# Redesigning a minibinder against an ArsR family regulator

The target is an ArsR family transcriptional regulator from the Patescibacteria group.

Target sequence: MNKELFSFIRAIGEPKRMLILNHLKKECCVGELWKRLGMAQNLTSHHLRVLKQAKLIKSEKRGLKVVYELNQENINKNLKILEGYLKK

Starting binder sequence: SKISKKEFKSYRDMFKDLRKDYKDDEDAKDLLELLKALFADADYYFEYLDEDEFDKEEDDYQNANFDMVKAFNSGASSKEVSKIFVDYLKSL

Predicted starting complex, target first:
């Protein structure tokens, strides 16, 4: 199993990170995501960092706020790799 | 069962020693790196939450991680340990 698959598995195996991804599937998010999700602020920041390091989300500064959105292409690529691994 | 902060520290310390026993097994090395990354998440949980504040989904995630370590330490194959993680993912 390669490091990219491990990074992906870590990113999606945690339930709160899946909650974030499902939220961003509907729309990009601006501002205080942790308030919208009812999660601890610093824990949410950790989750976003893990998702960004795994390249499953993109971020962009717009003034004083950060906009997050899914990296759908990279998510789909890793899902295919994971499906292949799980069939072994 | 719910894992305490004290139990987490015990498993984390035990986990640090496992790498020495599997230095020549590439499949075991890859699994060890996965387990190591999963335990890094637990550090952030215990930094910002007390163990009584974990909801059911967070408990299930941490229990799956610790079950993998227990199996790995008991000599389970990389495939057997990976099945624990696979079963957890399918339960989501």

Every structure and binding outcome here is computed rather than measured.

Variant 1. L49I moves a side-chain branch closer to the backbone in the binder's second helix. The starting design has no reliable placement on the target, so the contacts of Leu49 are unknown. Compared with the start, the substitution produces looser predicted binding. Ile49 cannot be placed either, although isoleucine's weaker preference for helices may contribute.

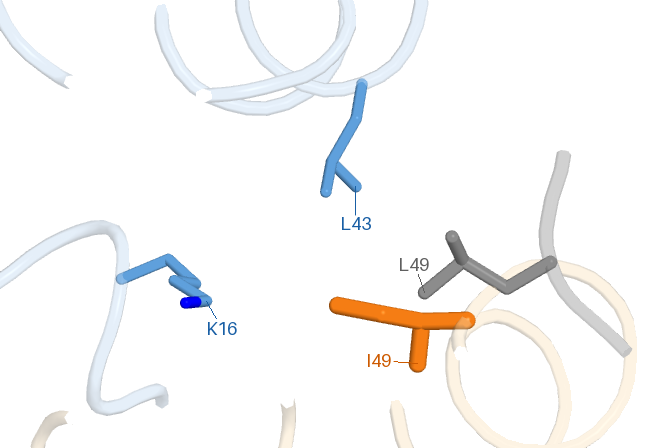
L49I near target Lys16 and Leu43, with the old side chain in gray, the new one in orange and target residues in blue. Only one of the repeated predictions is pictured each time, with dashes for its possible hydrogen bonds; the discussion ignores those that don't recur across predictions.

Variant 2. D30K reverses the charge of Asp30, a second-helix residue with no known partner. The binder bearing it is predicted to engage the target less tightly than the starting design does. Its position stays uncertain, so no contact explains the loss.

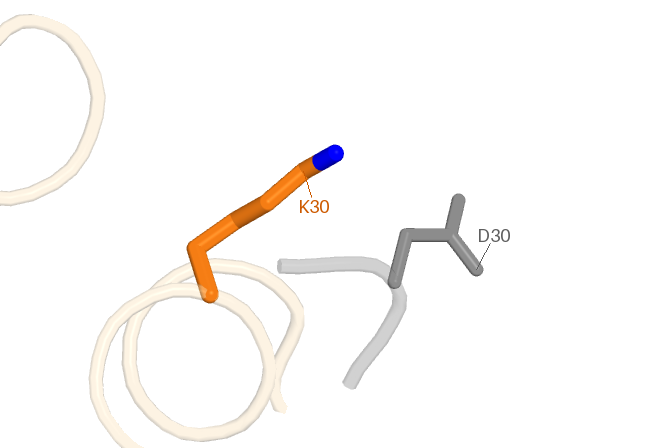
D30K, with no target residue close enough to draw.

Variant 3. D41W trades a small acid in the same helix, its contacts also unknown, for a large aromatic ring. Benchmarked against the start, this variant ranks lower for predicted binding. The extra hydrophobic surface does not give the binder a definite place to sit.

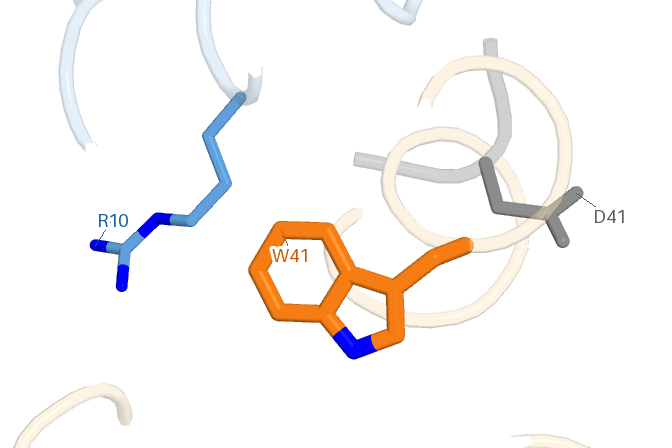
D41W, shown with target Arg10.

Variant 4. Y45R replaces the ring of Tyr45, one turn further along, with a flexible, positively charged chain. This likely makes for a looser binder than the starting design. Neither residue has trustworthy contacts, leaving the cause open.

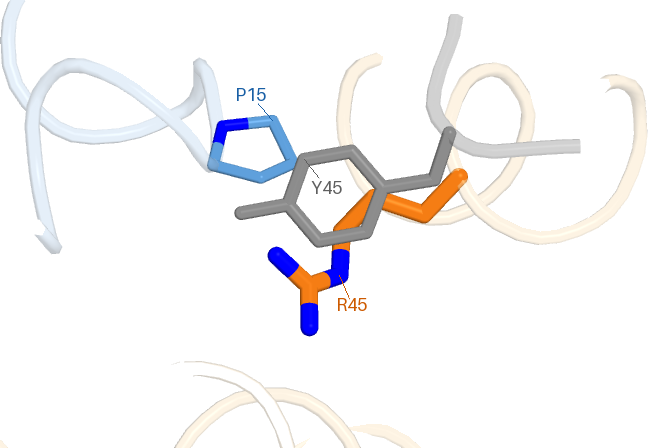
Y45R, shown with target Pro15.

Variant 5. A40W swaps the methyl group of Ala40, in the second helix, for the largest side chain available. Set against the start, it produces weaker modeled binding. No clear binding arrangement emerges to show whether the bulk gets in the way.

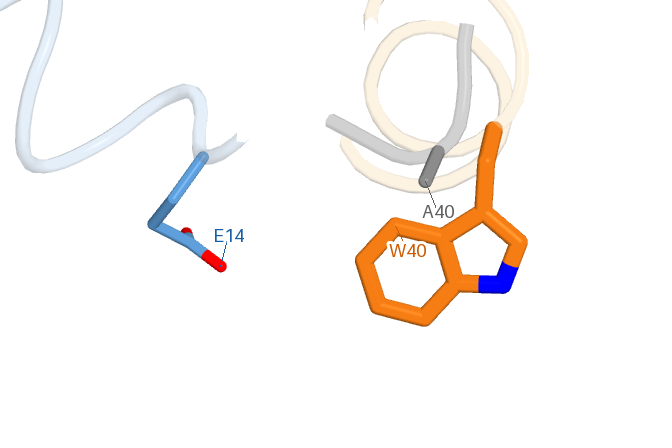
A40W alongside target Glu14.

Variant 6. L38F and A40L enlarge two second-helix side chains, while L92V shortens the binder's last residue. The binder carrying all three is expected to hold the target less tightly than the start does. Its contacts remain unresolved, and the effects of the three cannot be separated.

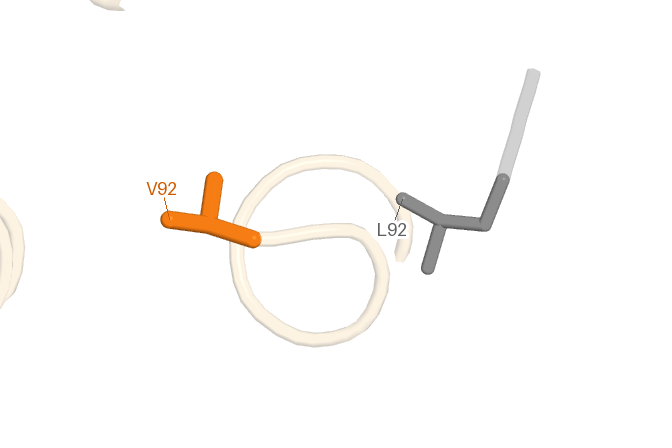
L92V, with no target residue within drawing distance.

Variant 7. D41R turns the binder's Asp41 from a short acid into a long base. Next to the starting design, it ranks lower for computed binding, again without a dependable placement. Since tryptophan also does worse here, the aspartate's size or charge may be useful.

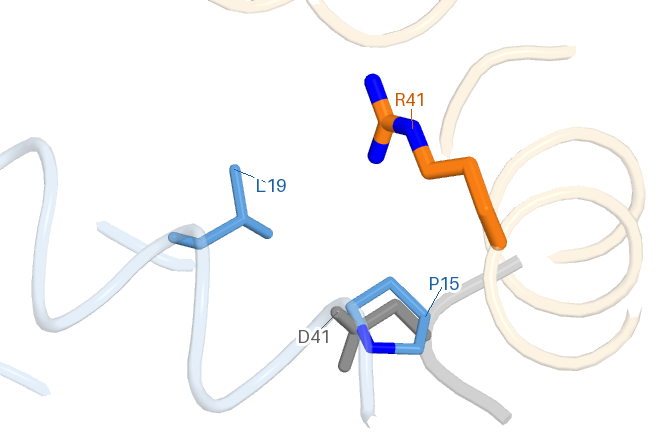
D41R, shown with target Pro15 and Leu19.

Variant 8. A40G removes the methyl group from binder Ala40. The predicted result is a looser binder than the start, which remains the best design so far. There are no reliable contacts to interpret, though glycine's flexibility can destabilize a helix.

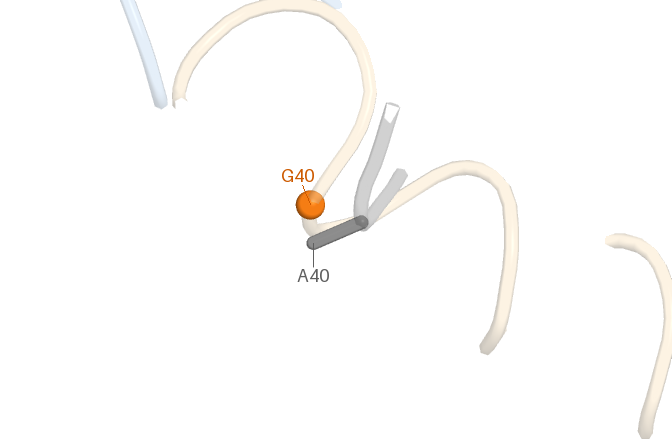
A40G, with no target residue near enough to show.

Variant 9. N65A replaces Asn65, a third-helix residue whose contacts are unknown, with alanine. Compared with the start, it produces tighter predicted binding and is carried forward. The binder now takes a definite position on the target, yet Ala65 makes no lasting contact with it. The benefit is probably indirect: alanine favors helices much more than asparagine does, and may steady the fold that presents the binding surface.

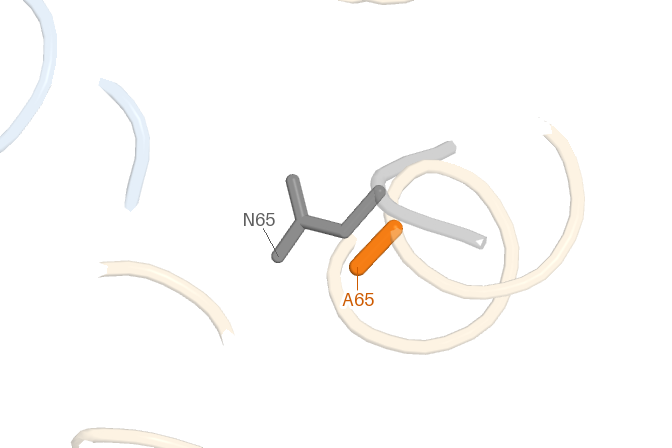
N65A, with no target residue close enough to draw.

Variant 10. D30E, E33Q and Y44S all change the second helix. Binder Asp30 hydrogen-bonds to the backbone of target Met1 and rests against Phe6, while binder Glu33 has no steady partner. Binder Tyr44 lies against target His46 and hydrogen-bonds to Arg49. With these substitutions, the binder is predicted to engage far less tightly than the best design so far, and its placement becomes uncertain again. Losing the tyrosine ring and lengthening the acid at position 30 are both plausible causes, but neither is tested alone.

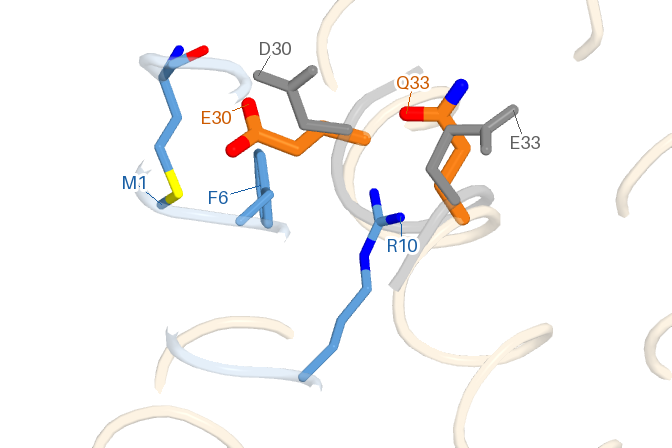
D30E and E33Q, overlaid on the earlier complex with target Met1, Phe6 and Arg10.

Variant 11. A37L enlarges binder Ala37, which sits against target Arg10. Benchmarked against the best design so far, the variant ranks higher for predicted binding and is kept. Leu37 touches both Phe6 and Arg10 of the target, and its backbone hydrogen-bonds to Arg10. Elsewhere, binder Leu38 meets target Arg10, binder Leu92 meets target Gly13, and binder Tyr61 trades contact with target Pro15 for a hydrogen bond to Arg17. The gain may come from this wider adjustment as much as from the leucine itself.

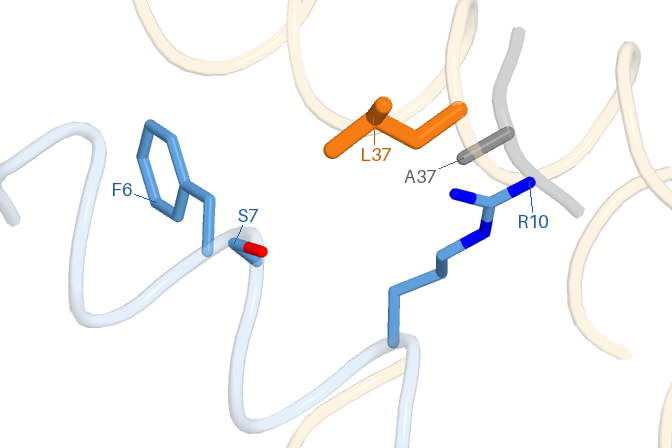
A37L among target Phe6, Ser7 and Arg10.

Variant 12. L37G and A40E in the second helix come with F85L and K90L in the fourth. Beforehand, Leu37 contacts target Phe6 and Arg10, Ala40 grazes target Arg10, Phe85 leans on target Ile9, and Lys90 just reaches target Leu86. Together the substitutions likely make a far tighter binder than the best design so far, and all four are retained. Gly37 keeps the backbone hydrogen bond to Arg10, so that bond needs no leucine. Glu40 forms a salt bridge with target Arg10 and touches His46, Leu85 covers target Phe6 and Ile9, and Leu90 settles against target Leu86. Binder Leu31 and Leu34 also pick up target Phe6 and Arg10, respectively, although the contacts just gained by Leu38, Tyr61 and Leu92 fade. Better charge pairing and hydrophobic fit could both contribute, and no single substitution can take the credit.

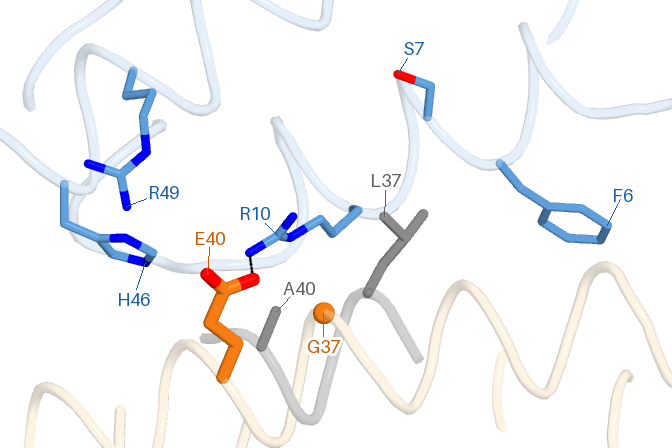
L37G and A40E with target Phe6, Ser7, Arg10, His46 and Arg49.

Variant 13. L85D puts an acid in place of binder Leu85, which lies against target Phe6 and Ile9. Compared with the best design so far, it produces far looser predicted binding, and the binder can no longer be placed reliably. The likely reason is that aspartate would have to shed its surrounding water to enter this hydrophobic patch, and neither target side chain can compensate its charge.

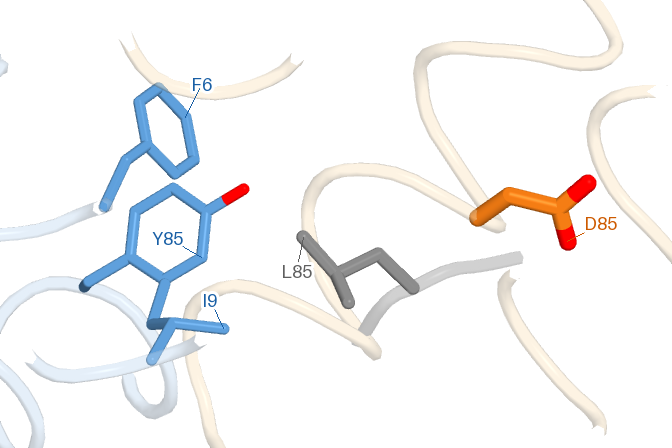
L85D, overlaid on the earlier complex with target Phe6, Ile9 and Tyr85.

Variant 14. L38I, D59N and V86L each alter a different helix. Binder Leu38 only brushes target Arg10, Asp59 has no steady partner, and Val86 rests on target Tyr85 and Leu86. The binder bearing all three is predicted to engage more tightly and becomes the best design so far. Each new residue keeps its predecessor's contacts, or lack of them. The differences lie elsewhere: binder Tyr48 meets target Leu43, binder Glu58 meets target Glu14, and binder Tyr61 regains its hydrogen bond to target Arg17. Meanwhile, binder Leu34 and Tyr45 let go of target Ile9 and Glu14, respectively. A small shift across the interface may explain the gain, but which substitution causes it is unclear.

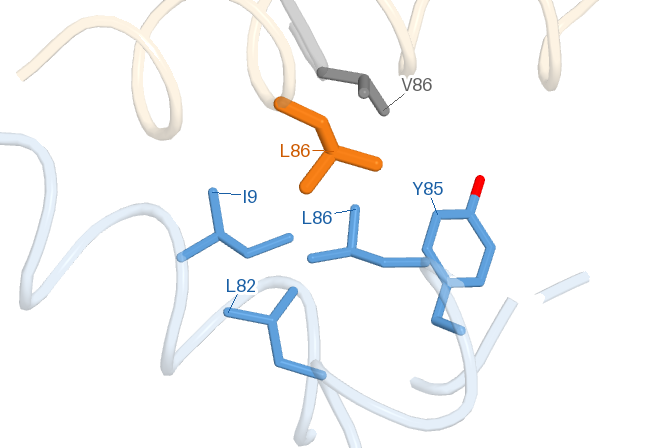
V86L with target Ile9, Leu82, Tyr85 and Leu86.

Variant 15. Y45E replaces binder Tyr45, which makes only glancing contact with target Leu43. Against the best design so far, the variant ranks lower for modeled binding. Glu45 forms a salt bridge with target Lys16, but binder Asp55 loses its own bridge to that lysine. Binder Leu49 and Glu57 also part from target Leu43 and Pro15, respectively, though some contacts appear elsewhere. The new salt bridge seems to displace an existing one while disturbing the nearby packing.

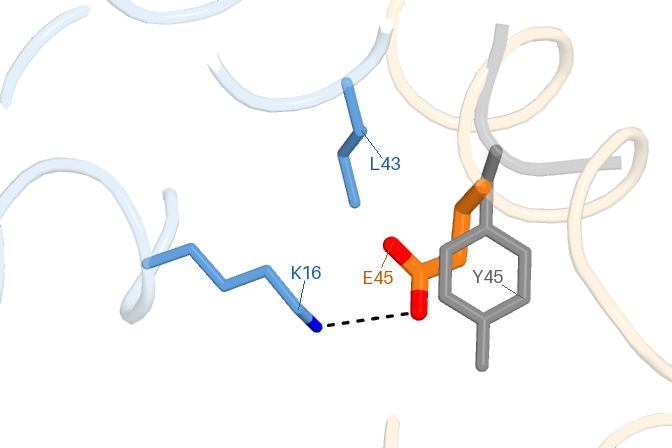
Y45E beside target Lys16 and Leu43.

Variant 16. E40K reverses the charge of binder Glu40, which by now only skims target Arg10. This likely leaves the binder neither tighter nor looser than the best design so far, and Glu40 stays. Lys40 finds no lasting partner. The tolerance of either charge suggests that the salt bridge seen in variant 12 is not important to the present interface.

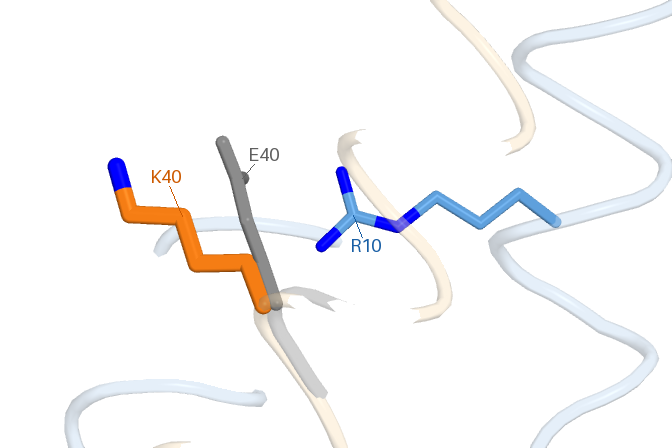
E40K, shown with target Arg10.

Variant 17. K36E reverses the charge of Lys36, a second-helix residue with no consistent target contact. Compared with the best design so far, it produces weaker predicted binding. Glu36 has no steady partner either, so contacts do not explain the result. A changed charge balance within the binder is one possibility.

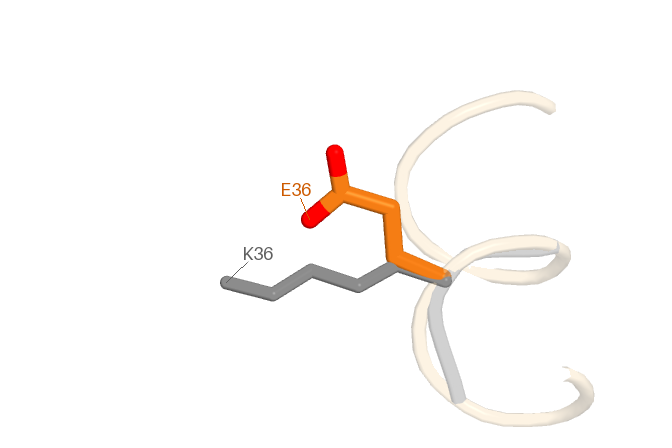
K36E, with no target residue near enough to show.

Variant 18. D41Q, Y48R, Y88F and L90A span the second and fourth helices. Binder Asp41 forms salt bridges with target Arg10 and Arg17 and hydrogen-bonds to His46. Binder Tyr48 lies against target Asn42 and Leu43, binder Tyr88 touches target Gly13 and hydrogen-bonds to its backbone, and binder Leu90 no longer has a steady contact. The substituted binder is expected to hold the target far less tightly than the best design so far does, and it has no dependable placement. Neutralizing Asp41, replacing the Tyr48 ring and removing the Tyr88 hydroxyl could each be costly, but their shares are unknown.

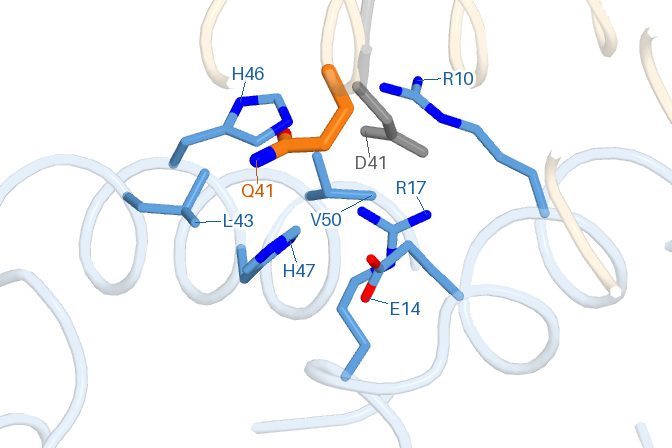
D41Q, overlaid on the earlier complex with target residues including Arg10, Arg17 and His46.

Variant 19. Y45E returns, this time with L49I and S82I. Binder Tyr45 grazes target Leu43, binder Leu49 sits against that same leucine, and Ser82 in the fourth helix hydrogen-bonds to target Tyr85. Benchmarked against the best design so far, the variant ranks far lower for predicted binding, and its new contacts cannot be assigned. Y45E alone costs less, which suggests further harm from reshaping Leu49, removing the Ser82 hydroxyl, or both.

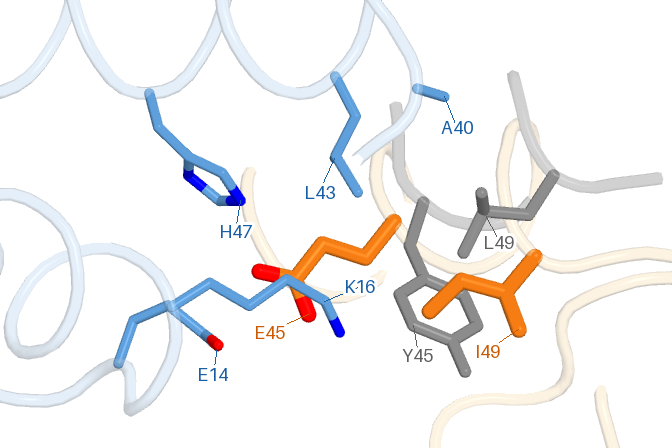
Y45E and L49I with target Glu14, Lys16, Ala40, Leu43 and His47.

The best design overall is variant 14, which differs from the start by L37G's glycine in place of the original Ala37, plus L38I, A40E, D59N, N65A, F85L, V86L and K90L. It has a confidently modeled interface and is predicted to bind far better than the starting design.

Final binder sequence: SKISKKEFKSYRDMFKDLRKDYKDDEDAKDLLELLKGIFEDADYYFEYLDEDEFDKEENDYQNAAFDMVKAFNSGASSKEVSKILLDYLLSL

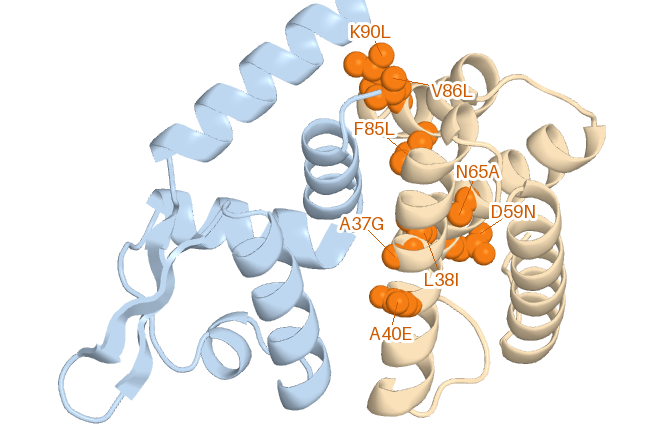
The final complex, with the target in pale blue, the binder in pale orange and side chains that differ from the start as orange spheres.

For this target, the predictions favor a hydrophobic face next to a well-placed acid. Binder leucines at 31, 34, 85 and 89 together cover target Phe6 and Ile9, and another at 86 meets target Tyr85 and Leu86. Binder Asp41 pairs with target Arg10 and Arg17 and bonds to His46. Binder position 37 holds Arg10 through its backbone, so glycine is enough there in the final design.

Around this center, the favored design uses tyrosines for both packing and hydrogen bonds: Tyr44 on target His46, Tyr48 on target Asn42 and Leu43, Tyr61 across target Gly13 to Pro15 and bonded to Arg17, and Tyr88 bonded to the target's Gly13 backbone. Binder Asp30, Leu49, Asp55 and Ser82 add contacts with target Phe6, Leu43, Lys16 and Tyr85, respectively. Alanine at binder position 65 helps without a steady contact, while position 40 accepts either glutamate or lysine.

The predictions argue against an acid in the hydrophobic patch at binder position 85, an acid at 45 that may compete with Asp55, and charge reversal at 36. They also disfavor combined substitutions that strip away the interface's rings, hydroxyls and charge pairs, even when some of those changes look conservative.